# Mutating a minibinder against an ABM domain-containing protein

The target is an ABM domain-containing protein from Roseobacteraceae.

Target sequence: MKDIVAKTEPITIVVQFQTKPGQQDHAKEVVNRILRDVLAEEGNVNVQMFQDPDDPTKFLFIETFVSKAAETAHTQTPHMQRFYQEIAEPLDGESTLAYWRPYGLFEGAGARTVDFDLPN

Starting binder sequence: MSKEEFRRSGKYSIGKLLLKMIVNRLDDEELSEEEKKAREEAVELFEELLENPENYAKLMDFYFKDAGELKSFKEFLEALKKIA

Predicted complex (target, then binder):
Amino acid sequence: MKDIVAKTEPITIVVQFQTKPGQQDHAKEVVNRILRDVLAEEGNVNVQMFQDPDDPTKFLFIETFVSKAAETAHTQTPHMQRFYQEIAEPLDGESTLAYWRPYGLFEGAGARTVDFDLPN
Amino acid sequence: MSKEEFRRSGKYSIGKLLLKMIVNRLDDEELSEEEKKAREEAVELFEELLENPENYAKLMDFYFKDAGELKSFKEFLEALKKIA
């Protein structure tokens, strides 16, 4: 039996966007509609979601995938197609996307004390 | 809608994001000079197409139906010329 070693390198994307004034809850709803599907993708490792504490219209997402191919597949899913169609309305101005090489990803002892509800 | 208003729009922002995703997937440290030139031309043409709001739906359709099968910047450029 041959051992198959997948030569895939994990990749992290860092996405920032801003919404029109008063549209932050609309954007959250759009994100919430696809979050379960994103987490269920075979290649999804982790999703972290942030809102600026001083400007509720500013958002930051950090997402890690098992490979560049997995990140590409993610962007082409039906749920991401719907996301791109729906998020266009509340968005304001330029969004940013950067690619990073994850160097480590670990949970600390405090992770057990923080709970975030998955949306329905 | 004016060009300035469209450039601030979510559609314009998403279009630019899709372009960056295509470029990242096709890019390579060892591209031939022909592919580097095709990359420059494809980026320029995509951006030119995106400046006209009437092309947005076509560019979105292209991304989800065709862009995932692109193997080179030359193929990307040739596909964009069919949209133009």

Every structure and binding outcome here is a computed prediction, with no measurement behind it.

## Trial 1: R8→Q

R8→Q, in the binder's first helix, leaves predicted binding about the same. Glutamine gives up the salt bridge to target D92 but keeps the backbone-to-backbone hydrogen bond with target G93, suggesting that the charge pair adds little. The starting design stays.

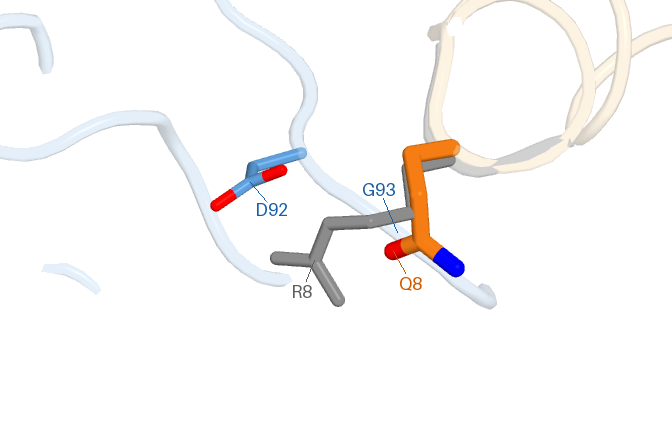
R8→Q near target D92 and G93, with the old side chain gray, the new one orange and target residues blue. Dashes in these pictures mark polar contacts in a single prediction; only those that persist from model to model count as bonds in the text.

## Trial 2: M21→F, Y63→E, A67→R

Combining M21→F in helix 2 with Y63→E and A67→R in helix 4 is predicted to weaken binding. Binder F21 still lies against target T75 and L97 but trades Y84 for E71. Binder Y63 hydrogen-bonds to target T75 and packs against T75 and Q76, whereas glutamate finds no lasting partner. Position 67 remains peripheral. Lost packing may outweigh a new salt bridge between binder K20 and target E94, and the set is dropped.

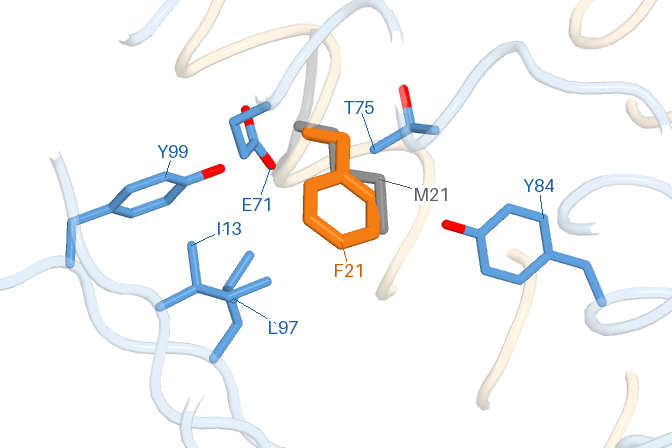
M21→F among target E71, T75, Y84 and L97.

## Trial 3: N24→H

N24→H, in helix 2, is favored by the calculation. Like asparagine, histidine makes a backbone hydrogen bond with target K68 and rests against target Y99, but it also packs against K68. The broader surface of the ring probably explains the gain. H24 joins the best design so far.

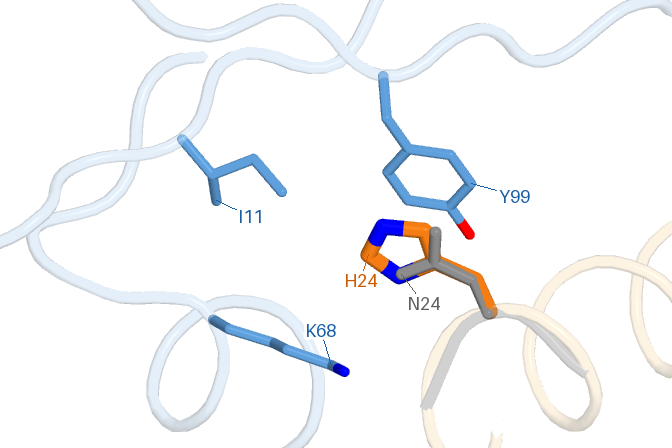
N24→H beside target I11, K68 and Y99.

## Trial 4: S13→R, Y56→K, M60→I

With S13→R in helix 2 and Y56→K and M60→I in helix 4, the modelled interaction gets weaker. Binder S13 hydrogen-bonds to target G93 and S95; arginine keeps the G93 bond but merely leans on S95. Binder K56 gains packing with target A88, and I60 with target Y84 and Q85, while binder F64 leaves Y84. Losing serine's short-range bonds may be the cost, though this is not isolated. None of the mutations is kept.

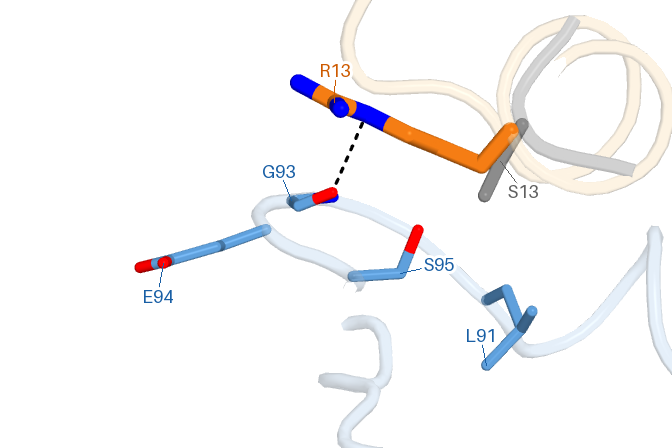
S13→R with target L91, G93, E94 and S95.

## Trial 5: G68→P

G68→P, in the binder's fourth helix, is predicted to strengthen binding. Glycine only grazes target Q76, while proline's ring settles against it. That added surface may help, as may proline's more restricted backbone. P68 is carried forward with H24.

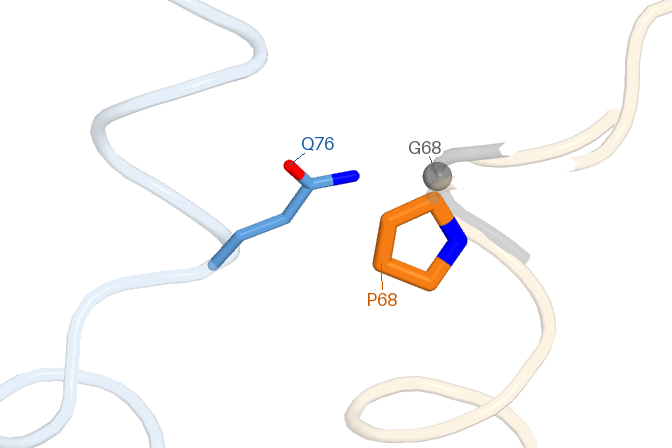
G68→P next to target Q76.

## Trial 6: S13→L, H24→M, F64→Y

S13→L and H24→M in helix 2, together with F64→Y in helix 4, are strongly disfavored by the calculation. The binder can no longer be placed reliably, so only the old contacts offer clues. Leucine lacks serine's hydroxyl for bonding to target S95, methionine removes the ring beside target K68 and Y99, and tyrosine adds a hydroxyl where binder F64 meets target Q76, Q81 and Y84. Any of these could matter, and all are discarded.

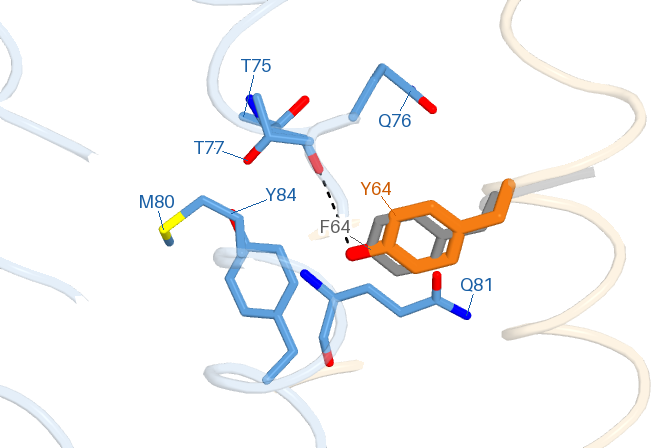
F64→Y near target Q76, Q81 and Y84.

## Trial 7: E40→K, M60→F, Y63→F

With E40→K in helix 3 and M60→F and Y63→F in helix 4, the modelled interaction gets stronger. Binder M60 lies against target Y84, and phenylalanine extends that contact to Q81 and Q85. Binder F63 loses tyrosine's hydrogen bond to target T75 but still packs there, and makes a backbone hydrogen bond with target Q76. Binder L17 also picks up target T96.

Position 40 has no stable contact before or after, so wider coverage by F60 is a plausible explanation, although no mutation is tested alone. All three enter the best design so far.

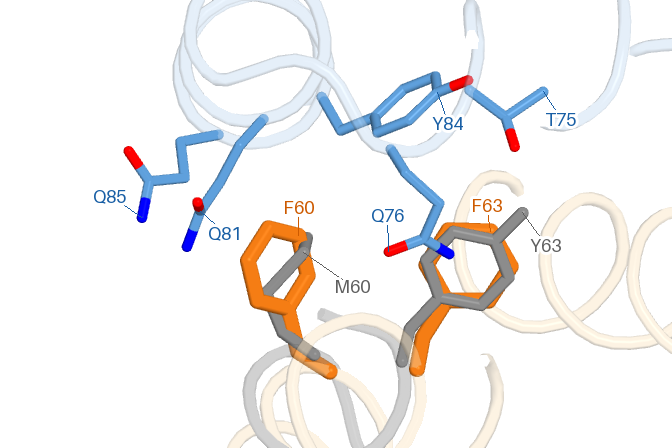
Y63→F and M60→F with target T75, Q76, Q81, Y84 and Q85.

## Trial 8: K11→E, L18→Q, M21→A

The helix 2 mutations K11→E, L18→Q and M21→A are predicted to weaken binding. Binder E11 and I14 gain packing with target A88, but glutamine only brushes target Y84, where leucine sits snugly. Alanine cannot match methionine's reach to target T75, Y84 and L97. Thinning this nonpolar patch is the likely cost, and the set is not retained.

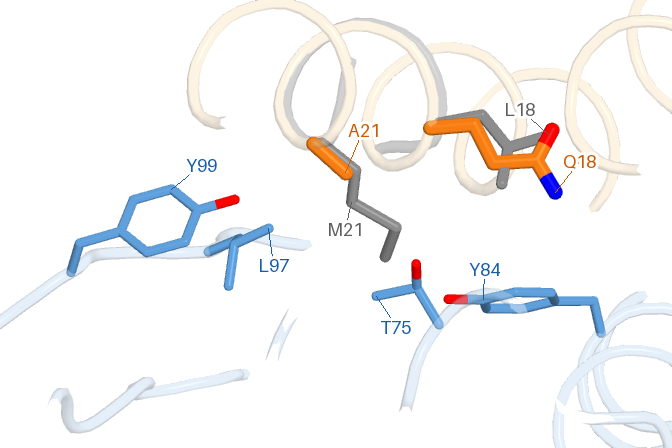
M21→A and L18→Q near target T75, Y84, L97 and Y99.

## Trial 9: F63→D, F64→E, P68→S

After F63→D, F64→E and P68→S in helix 4, the modelled interaction gets much weaker. No dependable bound arrangement emerges. The original rings together cover target T75, Q76, Q81 and Y84, and their charged or polar replacements are probably costly to withdraw from water. The rings stay.

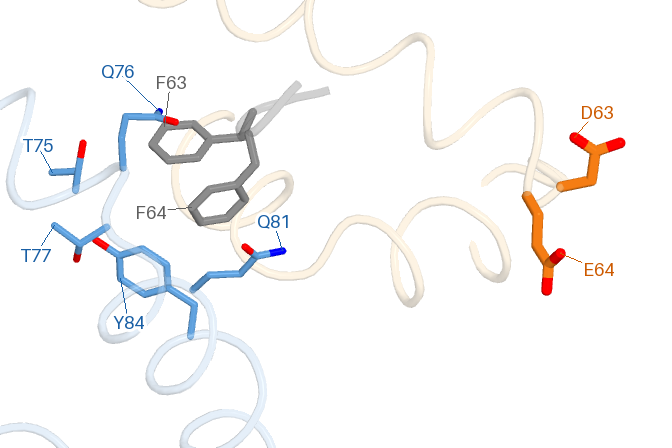
F64→E and F63→D, overlaid on the earlier design's pose, near target T75, Q76, Q81 and Y84.

## Trial 10: G10→N

G10→N, in helix 2, is strongly disfavored by the calculation. Glycine scarcely meets target A88 and L91, whereas asparagine packs against both and hydrogen-bonds to their backbones. Binder I14 shifts from target I87 to A88, however, and hydrogen bonds disappear between binder R8 and target G93 and between binder S13 and target S95. A side chain here seems to displace its neighbors, so new local contacts can be misleading. G10 is retained.

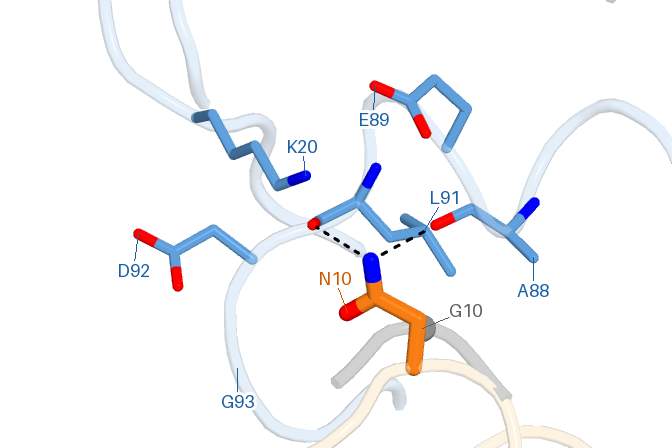
G10→N beside target A88, L91 and G93.

## Trial 11: R8→K, F60→L, F63→H

R8→K in helix 1, with F60→L and F63→H in helix 4, is predicted to weaken binding greatly. Lysine preserves the backbone bond to target G93. Leucine loses target Q81, and histidine keeps target T75 but loses the backbone bond with Q76. Binder F64 also exchanges target Y84 for P78, while binder Y56 gains contacts with target Y84 and A88. A poorer fit along helix 4 seems likelier to be responsible than the lysine. All three are dropped.

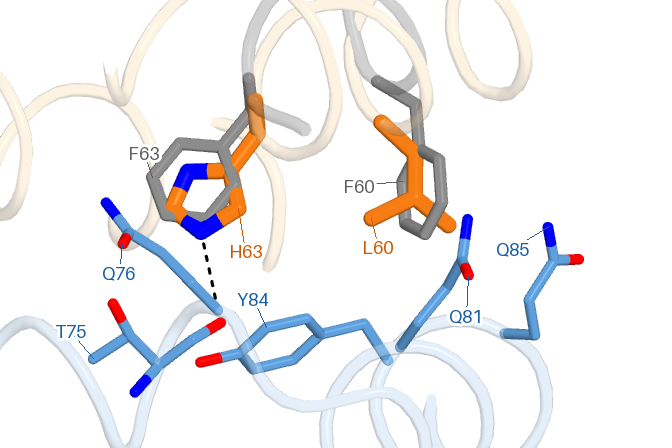
F60→L and F63→H with target T75, Q76, Q81, Y84 and Q85.

## Trial 12: L17→V

L17→V, in helix 2, makes little difference to predicted binding. Leucine rests on target S95 and T96, while the shorter valine only skims target S95 and L97. Close packing here appears dispensable, but with no gain, L17 remains.

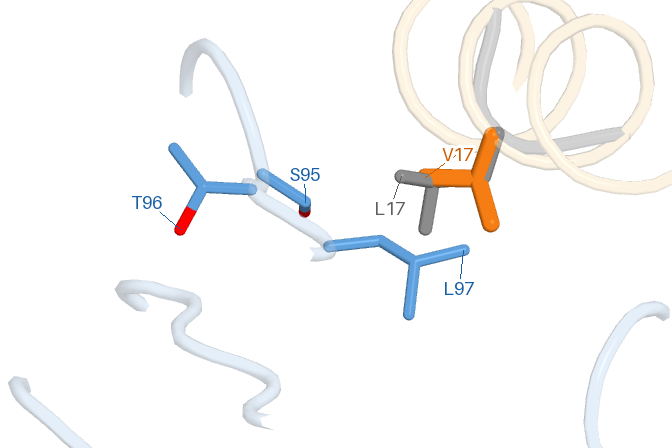
L17→V alongside target S95, T96 and L97.

## Trial 13: F63→N

On its own, F63→N in helix 4 is disfavored by the calculation. Asparagine keeps neither the packing against target T75 nor the backbone hydrogen bond with target Q76. Together with the earlier variants, this suggests that the site prefers a large, mostly nonpolar ring. F63 stays.

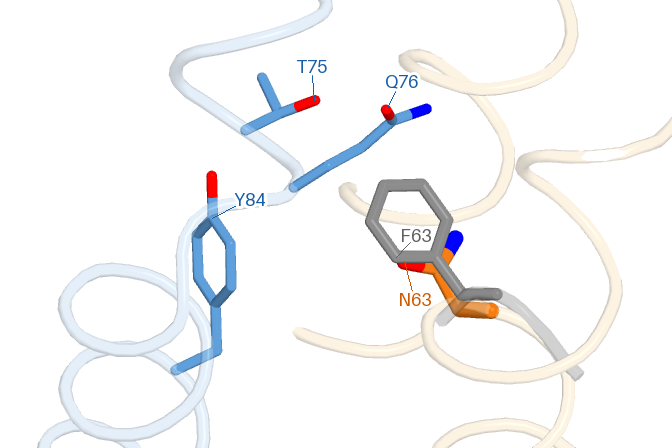
F63→N near target T75, Q76 and Y84.

## Trial 14: D27→E

With D27→E, in the loop after helix 2, the modelled interaction is essentially unchanged. Both residues make a backbone hydrogen bond with target K68 and carry the same charge, so the extra length apparently matters little. The design keeps D27.

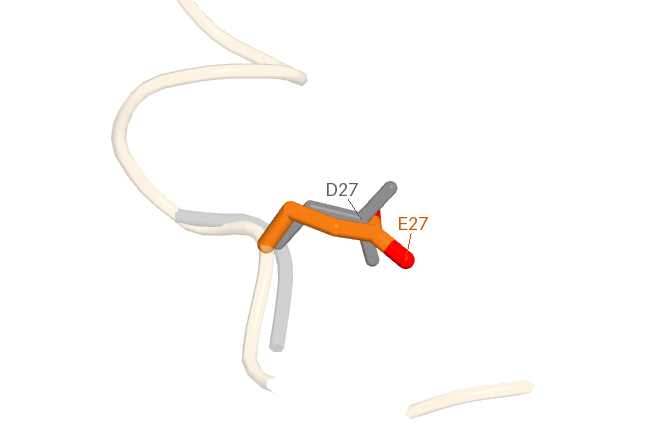
D27→E in the binder.

## Trial 15: M21→R

M21→R, in helix 2, is predicted to weaken binding. Arginine maintains packing with target T75 and L97, adds a salt bridge to target E71, and hydrogen-bonds to target Y84 instead of packing against it. These polar bonds may not repay the cost of partly burying a charge in a site suited to flexible, nonpolar methionine. M21 is kept.

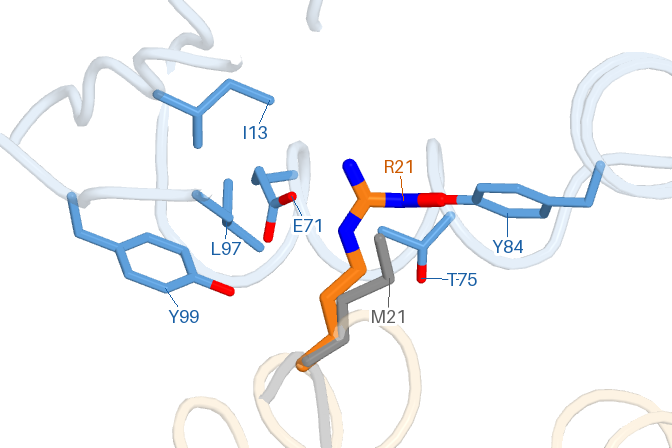
M21→R among target E71, T75, Y84 and L97.

## Trial 16: G10→I, K20→V, F60→N

G10→I and K20→V in helix 2, plus F60→N in helix 4, are heavily disfavored by the calculation. The complex is too uncertain for new contacts to be read. Isoleucine may crowd target A88 and L91, valine may disturb binder K20's packing and hydrogen bond with target L97, and asparagine removes the ring covering target Q81, Y84 and Q85. None is adopted.

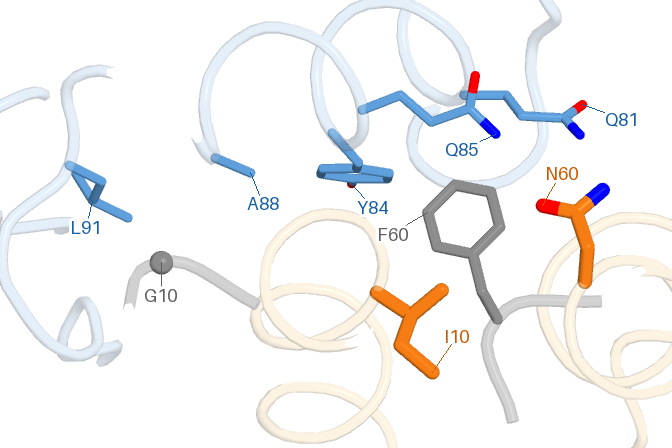
F60→N and G10→I with target Q81, Y84, Q85, A88 and L91.

## The final design and what the target wants

The best design overall carries N24→H, E40→K, M60→F, Y63→F and G68→P, and is predicted to bind far more strongly than the start, with a confidently modelled interface.

Final binder sequence: MSKEEFRRSGKYSIGKLLLKMIVHRLDDEELSEEEKKARKEAVELFEELLENPENYAKLFDFFFKDAPELKSFKEFLEALKKIA

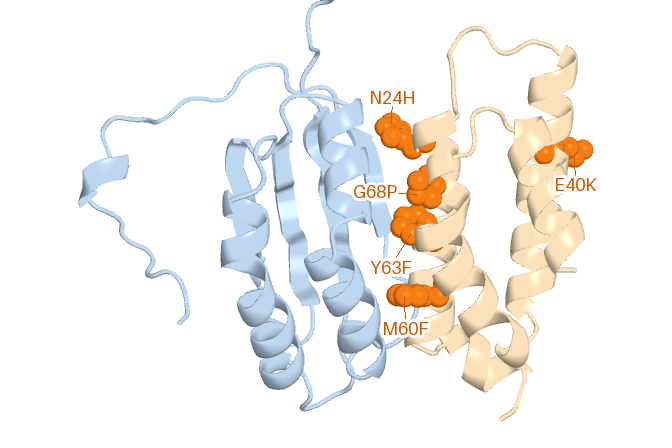
The final complex, with the target pale blue, the binder pale orange and side chains that differ from the start as orange spheres.

The predictions favor nonpolar packing around target Y84, supplied by binder I14, L18, M21, F60 and F64. They also favor rings nearby: binder F63 against target T75, P68 against target Q76, and H24 against target I11, K68 and Y99. Near target L91 to S95, small binder residues appear best, with glycine at 10 leaving room and serine at 13 providing hydrogen bonds. Binder K20 adds a bond to the backbone of target L97.

Single mutations support the preferences at binder positions 10, 21, 24, 63 and 68; the others rest on combined mutations or contacts alone. Positions 8, 17 and 27 tolerate the single substitutions tried. The predictions argue against bulk at 10, charge at 21, and small or polar replacements for the phenylalanines of helix 4, even when a mutation brings a new hydrogen bond or salt bridge.